Substitutions in an antibody designed against a molybdopterin oxidoreductase

The starting design was an antibody Fv, a pair of heavy-chain and light-chain variable domains, set against the loops and a neighboring helix of a molybdopterin oxidoreductase from Bacillota. All structures and binding effects described here were computed, and none were measured.

Target sequence: MKELVCIICPRGCHLKISDNMNVSGNFCPRGAKYAIQELTDPKRTLTSTVKIDSKILRVCPVKSLYPIPKNKILEAMKFVNEIHLKAPIKIGEIVLKDLAGTGVPLVTTREIKE

Starting design: VH: EVQLVQSGAEVKKPGASVKVSCKASGYTLNEGIFYWVRQAPGQGLEWIGEILLAIDIINFNEKFKSRATLTVDTSTSTAYLELSSLRSEDTAVYYCARPGLDGYWGQGTLVTVSS VL: DIQMTQSPSSLSASVGDRVTITCKASQNVRFELAWFQQKPGKAPKGLIYSASLLASGVPSRFSGSGSGTDFTLTISSLQPEDFATYYCQQYSSDPDTFGQGTKVEIK

The predicted pose of the binder on its target:
């Protein structure tokens, strides 16, 4: 029996997963799906900052466009830490097309005009 | 098990169009990058274009932009490359691919353009 | 367009040899460099992404290094199945571009 907290919505359901992958404690079907994915292929959104040449900021916030495998986060951060941008940049601009071979873009979360 | 299965070989005349299909099985064409590459006989690889599936961004090699169309039918998990105004130099094997550490390539589709 | 230039264009080596292939980009591609293997009549197979990350199922005798404009693919101990043409690809700037290929032949 494994236990985890669902993060799909603010309810925070306390989920229980049997050895044969039956899920209980979920309020909605999305909680059961989350539990299965968390135990078999956990994924997380990477959020960070990267260096930028600009007049107003030294760093630019970035995120993975969607979640990447949890076990790839540390390795992906090594590549993120090498990034150096130059203003201007737009919000949602693709910084890396394929973050650490995951097929997931890394994008900016803020506009920096100068 | 993930596979990309492409449509069969085609013979076309100059000026015609071709539409190559690439059916994905074992996963859904709704995230990641999906691209097309061609290889003329005895030549290297040439990138045609890509689609960033989650955000529906399509990028083309400028060489093909006026003649190429990339589409995805998510209900059938099938991607398509259409190339119009064919010339003899478009004779090549056309590949679809999902890049990355867990990536896959289709088997290739030979398109022959001859008069 | 970013031009990718591979060296050598071909080489011959014996089983067990260390093989090194280089790839130079005409401008900075950061670490956004991939390596592919292609055998005659087959689709390419991804070996390395992000200059140094080994793709799933690729033997550890393959490794990649470099950043910026100068990149290297190394096969530490060449095996009979490594007869192929090898390509580098940058995906930093559109259009993606490939090197012209390096043919590896076994003596």
């Amino acid at each position: 029996m494994k236990e985890l907290v669902c993060i799909i919505c603010p309810r925070g359901c306390h989920l229980k997963i049997s050895d044969n992958m039956n899920v209980s404690g979920n309020f909605c079907p999305r909680g059961a799906k989350y539990a299965i994915q968390e135990l078999t292929d956990p994924k997380r959104t990477l959020t960070s900052t990267v260096k930028i040449d600009s007049k107003i900021l030294r760093v630019c916030p970035v995120k993975s466009l969607y979640p990447i495998p949890k076990n790839k986060i540390l390795e992906a951060m090594k590549f993120v830490n090498e990034i150096h941008l130059k203003a201007p940049i737009k919000i949602g601009e693709i910084v890396l097309k394929d973050l650490a071979g995951t097929g997931v873009p890394l994008v900016t979360t803020r506009e920096i005009k100068e | 098990e993930v596979q990309l299965v492409q449509s069969g070989a085609e013979v076309k005349k100059p000026g015609a169009s071709v539409k190559v299909s690439c059916k994905a099985s074992g996963y859904t064409l709704n995230e990641g990058i999906f691209y097309w590459v061609r290889q003329a006989p005895g030549q290297g690889l040439e990138w045609i274009g890509e689609i960033l599936l989650a955000i529906d961004i399509i990028n083309f090699n400028e060489k093909f932009k006026s003649r190429a169309t990339l589409t995805v039918d998510t209900s059938t998990s099938t991607a398509y490359l259409e190339l119009s105004s064919l010339r003899s130099e478009d004779t090549a094997v056309y590949y679809c691919a999902r890049p990355g550490l867990d990536g896959y390539w289709g088997q290739g589709t030979l398109v022959t353009v001859s008069s | 367009d970013i031009q990718m230039t591979q060296s050598p264009s071909s080489l011959s080596a014996s089983v067990g040899d260390r093989v090194t292939i280089t790839c130079k980009a005409s401008q900075n591609v950061r670490f956004e460099l991939a390596w592919f293997q292609q055998k005659p009549g087959k689709a390419p197979k991804g070996l390395i992404y992000s200059a140094s990350l080994l793709a799933s199922g690729v033997p550890s005798r393959f490794s990649g290094s470099g950043s910026g404009t100068d990149f290297t693919l190394t096969i530490s101990s060449l095996q009979p199945e490594d007869f192929a043409t090898y390509y580098c690809q940058q995906y930093s700037s559109d259009p993606d571009t490939f090197g012209q290929g390096t043919k590896v032949e076994i003596k």

Residues are numbered sequentially along each chain, without an antibody numbering scheme. Heavy-chain E50 and light-chain D94 and D96 formed salt bridges with target K97. CDR-H1 and CDR-H2 lay against target L65 and Y66, while CDR-L1 and CDR-L2 covered the target helix around F79.

The mutant with heavy-chain L101S and light-chain V29I, R30Y and D96S was predicted to bind far less strongly than the start. It could not be placed reliably on the target. Removing the leucine's packing on target G101 and the aspartate's salt bridge may both have contributed. The start remained the working design.

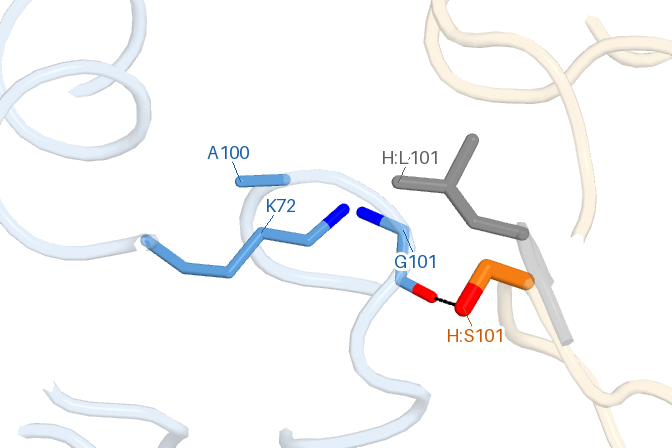
Heavy-chain L101S near target K72, A100 and G101, with the old side chain gray, the new one orange and target residues blue. Each close-up shows one of several predicted models, with close polar atoms joined by dashes; the description keeps to bonds found in a majority of the models.

Carrying heavy-chain G32Q and L101I, the antibody was expected to bind worse than the working design. The isoleucine kept the leucine's contacts with target G101. In CDR-H1, the glutamine traded a backbone hydrogen bond to target Y66 for contacts with target T102 and G103, possibly a poor exchange.

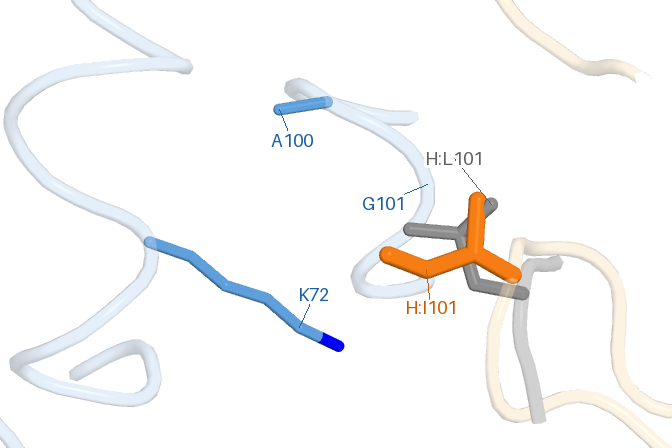
Heavy-chain L101I beside target K72, A100 and G101.

Under heavy-chain I33L and L52I with light-chain F31Y and Y49G, predicted affinity fell sharply. No dependable pose emerged. Light-chain F31 had nestled among target F79, E82, I83 and L96, a largely nonpolar patch where an added hydroxyl might be hard to accommodate.

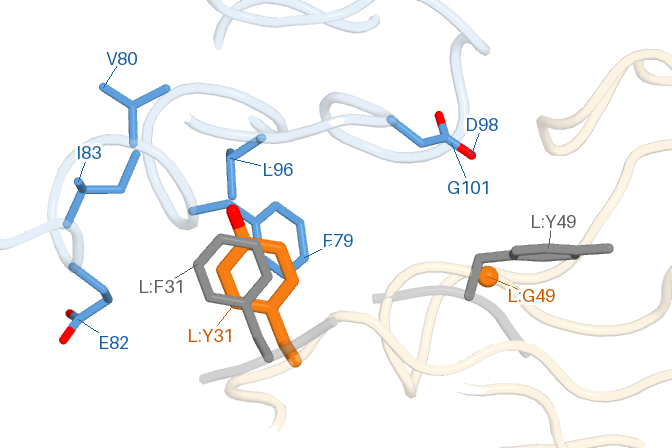
Light-chain F31Y and Y49G with target F79, E82, I83, L96 and D98.

The sequence containing heavy-chain G32S and L101S and light-chain R30Y bound much more loosely in the prediction. Its position was uncertain, leaving no new contacts to inspect. It shared L101S and R30Y with the first mutant, but neither was tested alone.

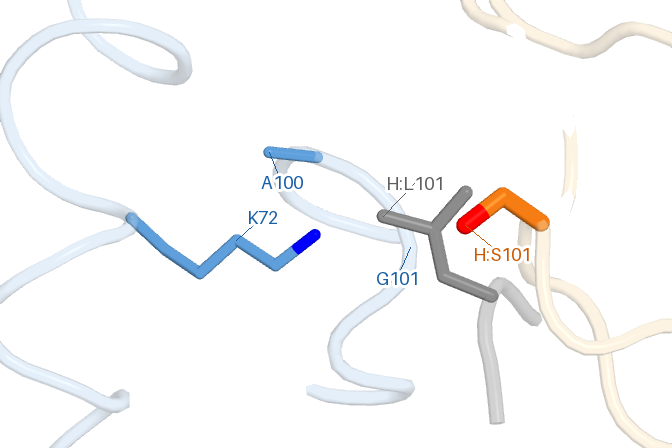
Heavy-chain L101S alongside target K72, A100 and G101.

Heavy-chain G32D, I33D and G100H together appeared highly detrimental to modelled binding. The isoleucine had rested on target K97 and D98, and an aspartate there might repel the latter. Without a trustworthy pose, that remained a guess.

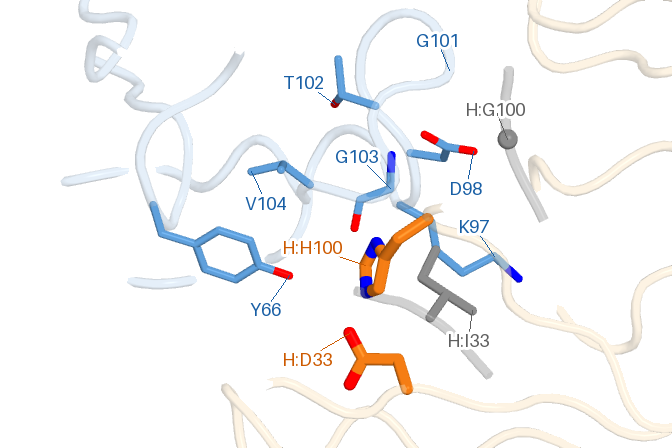
Heavy-chain G100H and I33D laid onto the earlier pose, near target Y66, K97, D98 and G101.

With heavy-chain E31I and light-chain F31W, S52V and L53I, computed binding fell far short of the working design's. The mutant had no settled placement. Light-chain F31 and L53 had both leaned on target F79, so a larger ring and different branching may have spoiled the fit against the helix.

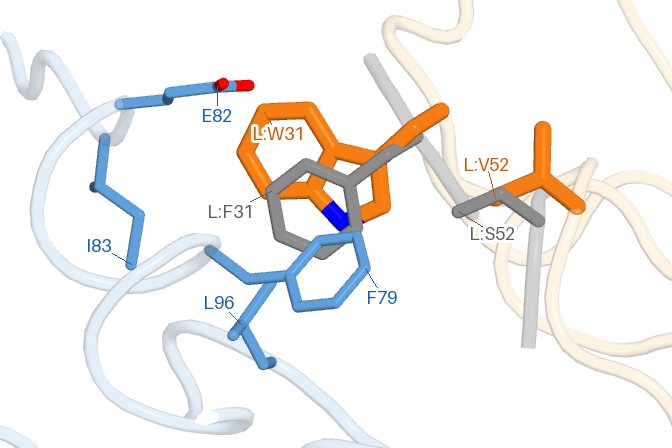
Light-chain F31W and S52V with target F79, E82, I83 and L96.

The mutant combining heavy-chain G32L and I57L with light-chain S50M and L53E was predicted to bind much less strongly. Its pose was unresolved. Light-chain L53 had touched target E75, F79 and A100, so glutamate plausibly put a negative charge beside another acid and nonpolar surface.

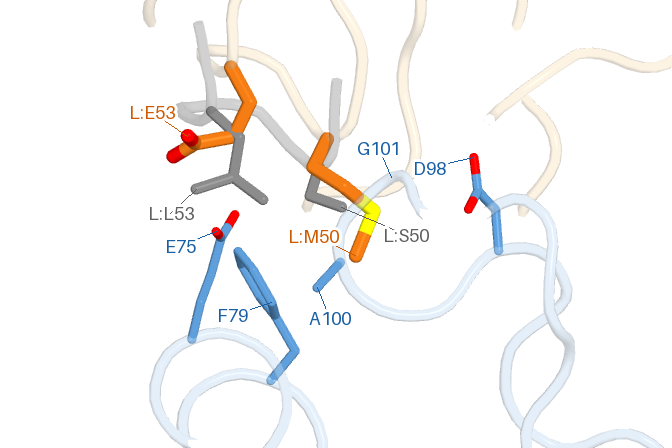
Light-chain S50M and L53E near target E75, F79 and A100.

Carrying heavy-chain I57Y and light-chain Y49N and S50A, the antibody was expected to bind about as well as the working design. The new tyrosine packed against target I94, the asparagine hydrogen-bonded to target D98, and the alanine stayed on target F79. Heavy-chain A54 lost its packing on target Y66, perhaps offsetting the gains. These substitutions were not kept.

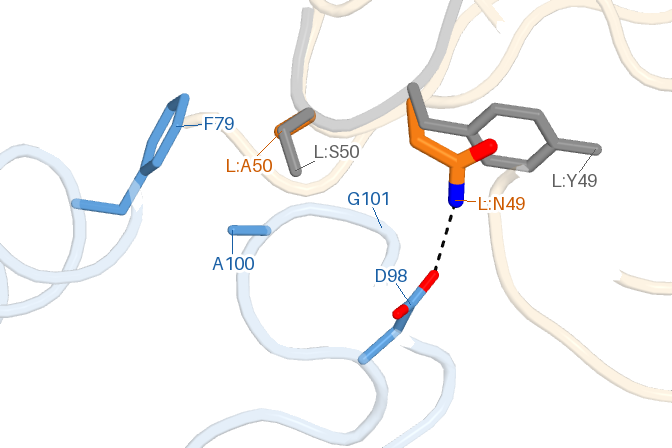
Light-chain S50A and Y49N near target F79, D98 and A100.

Under heavy-chain I55T and light-chain F31D, S50G and S52V, predicted affinity dropped steeply. No reliable complex was obtained. Aspartate in place of phenylalanine probably sacrificed hydrophobic packing around target F79, while threonine offered target L65 less nonpolar surface.

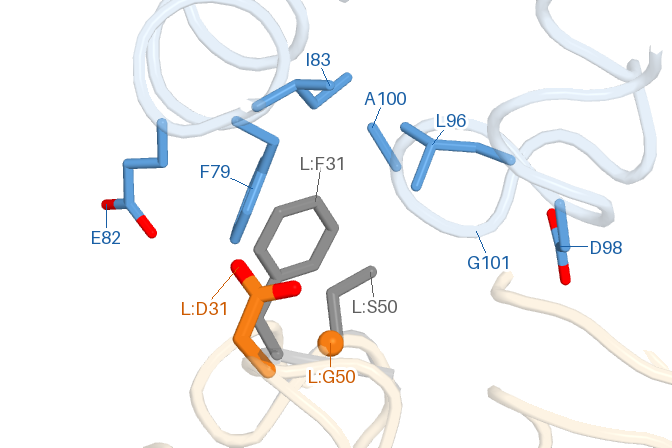
Light-chain F31D and S50G laid onto the earlier pose, near target F79, E82, I83 and L96.

The sequence containing heavy-chain G100A and light-chain S50Y was modelled as binding more loosely. The alanine only grazed the target, whereas the tyrosine added hydrogen bonds to the backbone of target D98 and A100. However, heavy-chain L101 lost its backbone bond to target G101, suggesting that the added bulk disturbed the fit of CDR-H3.

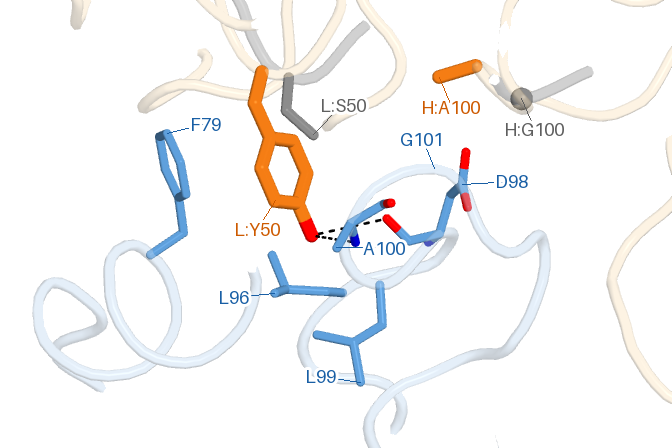
Light-chain S50Y and heavy-chain G100A with target F79, D98, A100 and G101.

Light-chain F31Q, Y49F, S50Y and D96T appeared very damaging to predicted binding. The new contacts could not be established, but the set removed both an aromatic ring from the target helix and a salt bridge to target K97, either of which could have mattered.

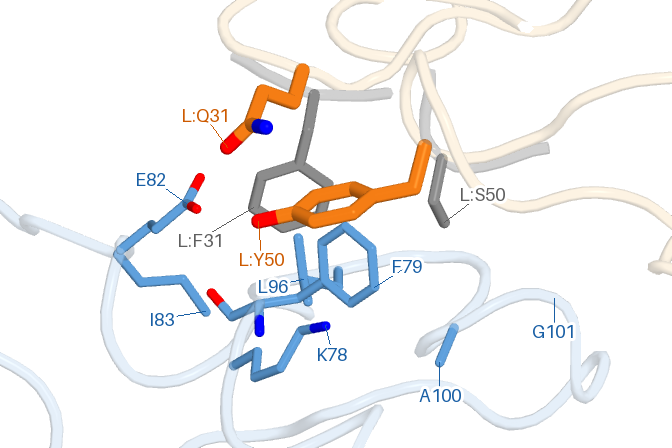
Light-chain S50Y and F31Q laid onto the earlier pose, near target F79, E82, I83 and L96.

With heavy-chain N30Q and P99R, computed binding outperformed the working design's. Neither original residue had made steady contact. The glutamine now formed a backbone hydrogen bond to target Y66, and the arginine lay against target K97 despite their like charges. New heavy-chain packing on target L65, I94 and P105 may have helped outweigh that repulsion. This mutant became the working design.

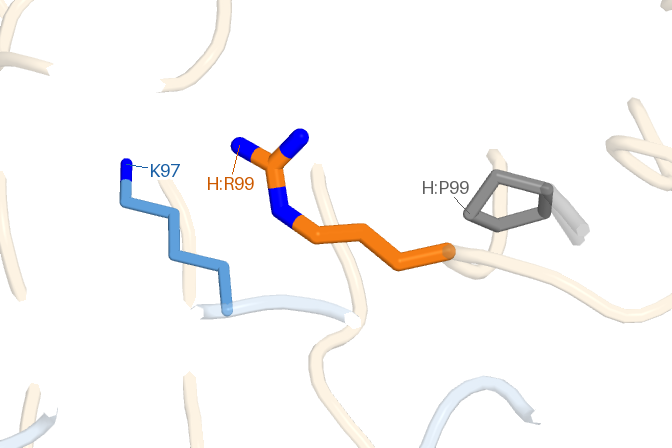
Heavy-chain P99R beside target K97.

The mutant with heavy-chain E50V and I55L and light-chain S50D was predicted to bind less strongly than this new working design. The leucine reached target I94 and the aspartate hydrogen-bonded to the backbone of target A100. Valine, however, gave up the salt bridge to target K97, a likely cost.

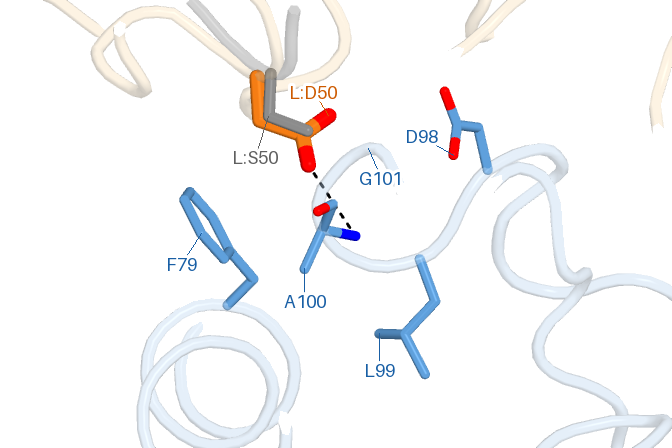
Light-chain S50D near target F79, D98 and A100.

Carrying heavy-chain I33F and I55L and light-chain S92Y, the antibody was expected to bind better, and it became the working design. The phenylalanine kept contact with target K97 and P105 and also reached I94, suggesting that a broad ring suited this surface. The leucine stayed on target L65, while the tyrosine made no steady contact.

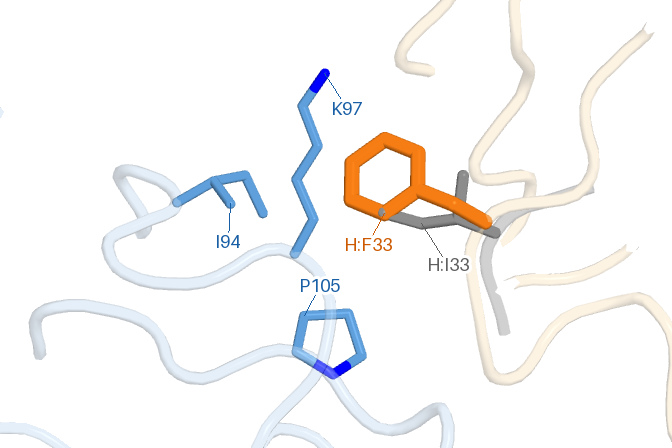
Heavy-chain I33F with target I94, K97 and P105.

Under heavy-chain G32Y and G100Y and light-chain S52W and D94R, predicted affinity went down. Both tyrosines reached target G103, but the tryptophan found no steady partner and heavy-chain L52 lost its packing. The charge reversal also removed a salt bridge to target K97. Together, those losses apparently outweighed the gains.

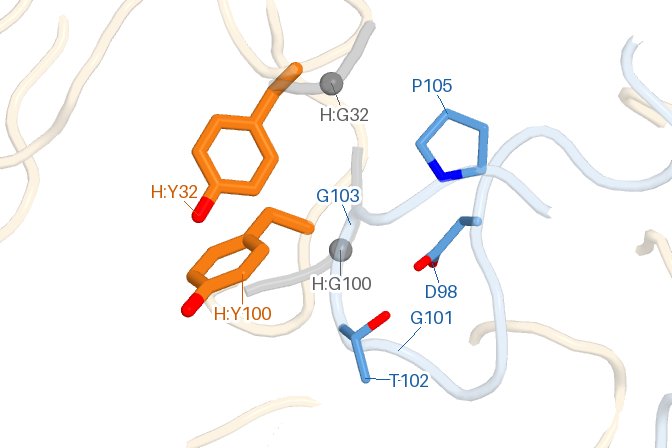
Heavy-chain G100Y and G32Y near target D98, T102, G103 and P105.

The sequence containing heavy-chain D102G and light-chain R30Y, F31S and D94S bound more tightly in the prediction and became the working design. Light-chain Y30 replaced the arginine's bond to the target V95 backbone with one to the H84 backbone, and packed on target E82 and I83. Light-chain S31 still touched target F79 and hydrogen-bonded to target E82. The tyrosine may have taken over part of the old phenylalanine's job, freeing its neighbor for polar contacts. Light-chain S94 held target K97 by a hydrogen bond, and heavy-chain position 102 remained without steady contact.

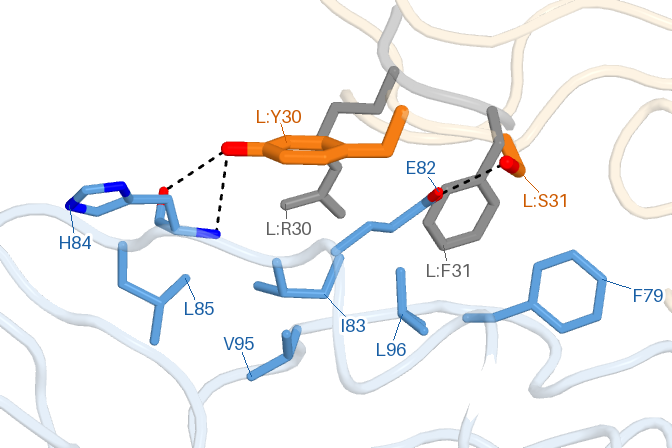
Light-chain F31S and R30Y with target F79, E82, I83, H84 and V95.

Heavy-chain G100H with light-chain S50R and Y91Q appeared detrimental to modelled binding. The arginine gained a salt bridge to target D98, and the glutamine only brushed target K97. But the histidine lost the glycine's backbone bond to target D98, and light-chain L53 slipped off target A100, perhaps through crowding.

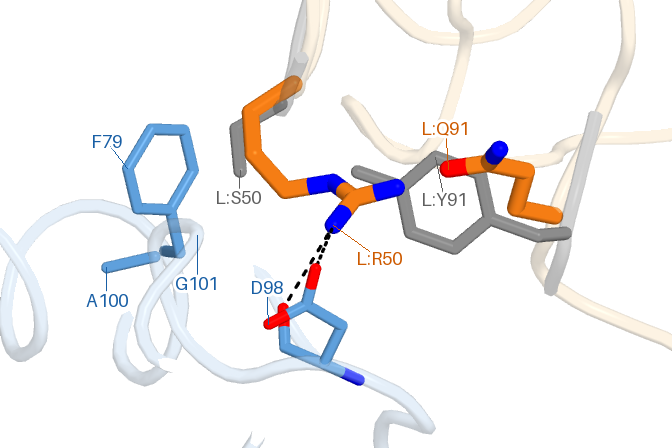
Light-chain S50R and Y91Q near target F79, D98 and A100.

The best design overall carried heavy-chain N30Q, I33F, I55L, P99R and D102G with light-chain R30Y, F31S, S92Y and D94S. It was predicted to bind far better than the start, with a confidently modelled interface.

Final design: VH: EVQLVQSGAEVKKPGASVKVSCKASGYTLQEGFFYWVRQAPGQGLEWIGEILLALDIINFNEKFKSRATLTVDTSTSTAYLELSSLRSEDTAVYYCARRGLGGYWGQGTLVTVSS VL: DIQMTQSPSSLSASVGDRVTITCKASQNVYSELAWFQQKPGKAPKGLIYSASLLASGVPSRFSGSGSGTDFTLTISSLQPEDFATYYCQQYYSSPDTFGQGTKVEIK

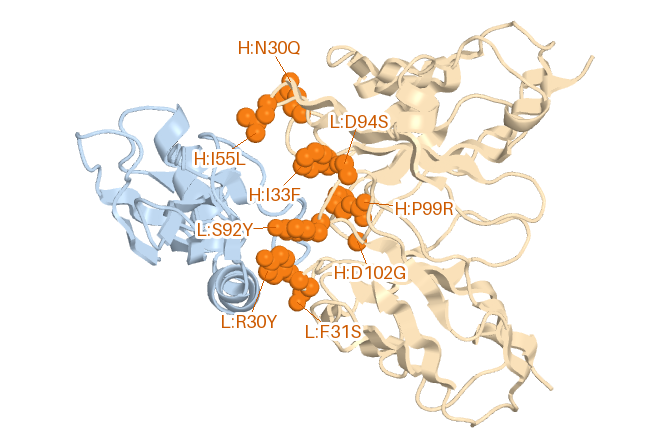
The whole final complex, with the target pale blue, the antibody pale orange and side chains that differ from the start as orange spheres.

Because substitutions always came in groups, the preferences at single positions are inferences. Around target K97, the predictions favored acids at heavy-chain 50 and light-chain 96, with serine acceptable at light-chain 94. Over target L65, I94 and P105, they favored hydrophobic side chains: heavy-chain F33, L52, L55 and I57. Along the target helix, they favored an aromatic light-chain Y30 beside a small, polar S31, with light-chain L53 on target F79.

The target loop from D98 to G103 seemed to reward a close backbone approach, with hydrogen bonds from heavy-chain G100 and L101. Every mutant that replaced heavy-chain G32 or G100 fared worse, as did every one with something other than serine or alanine at light-chain 50. The predictions thus favored keeping those positions small, preserving the two acids at target K97, and avoiding bulk that adds contacts at the expense of existing backbone bonds.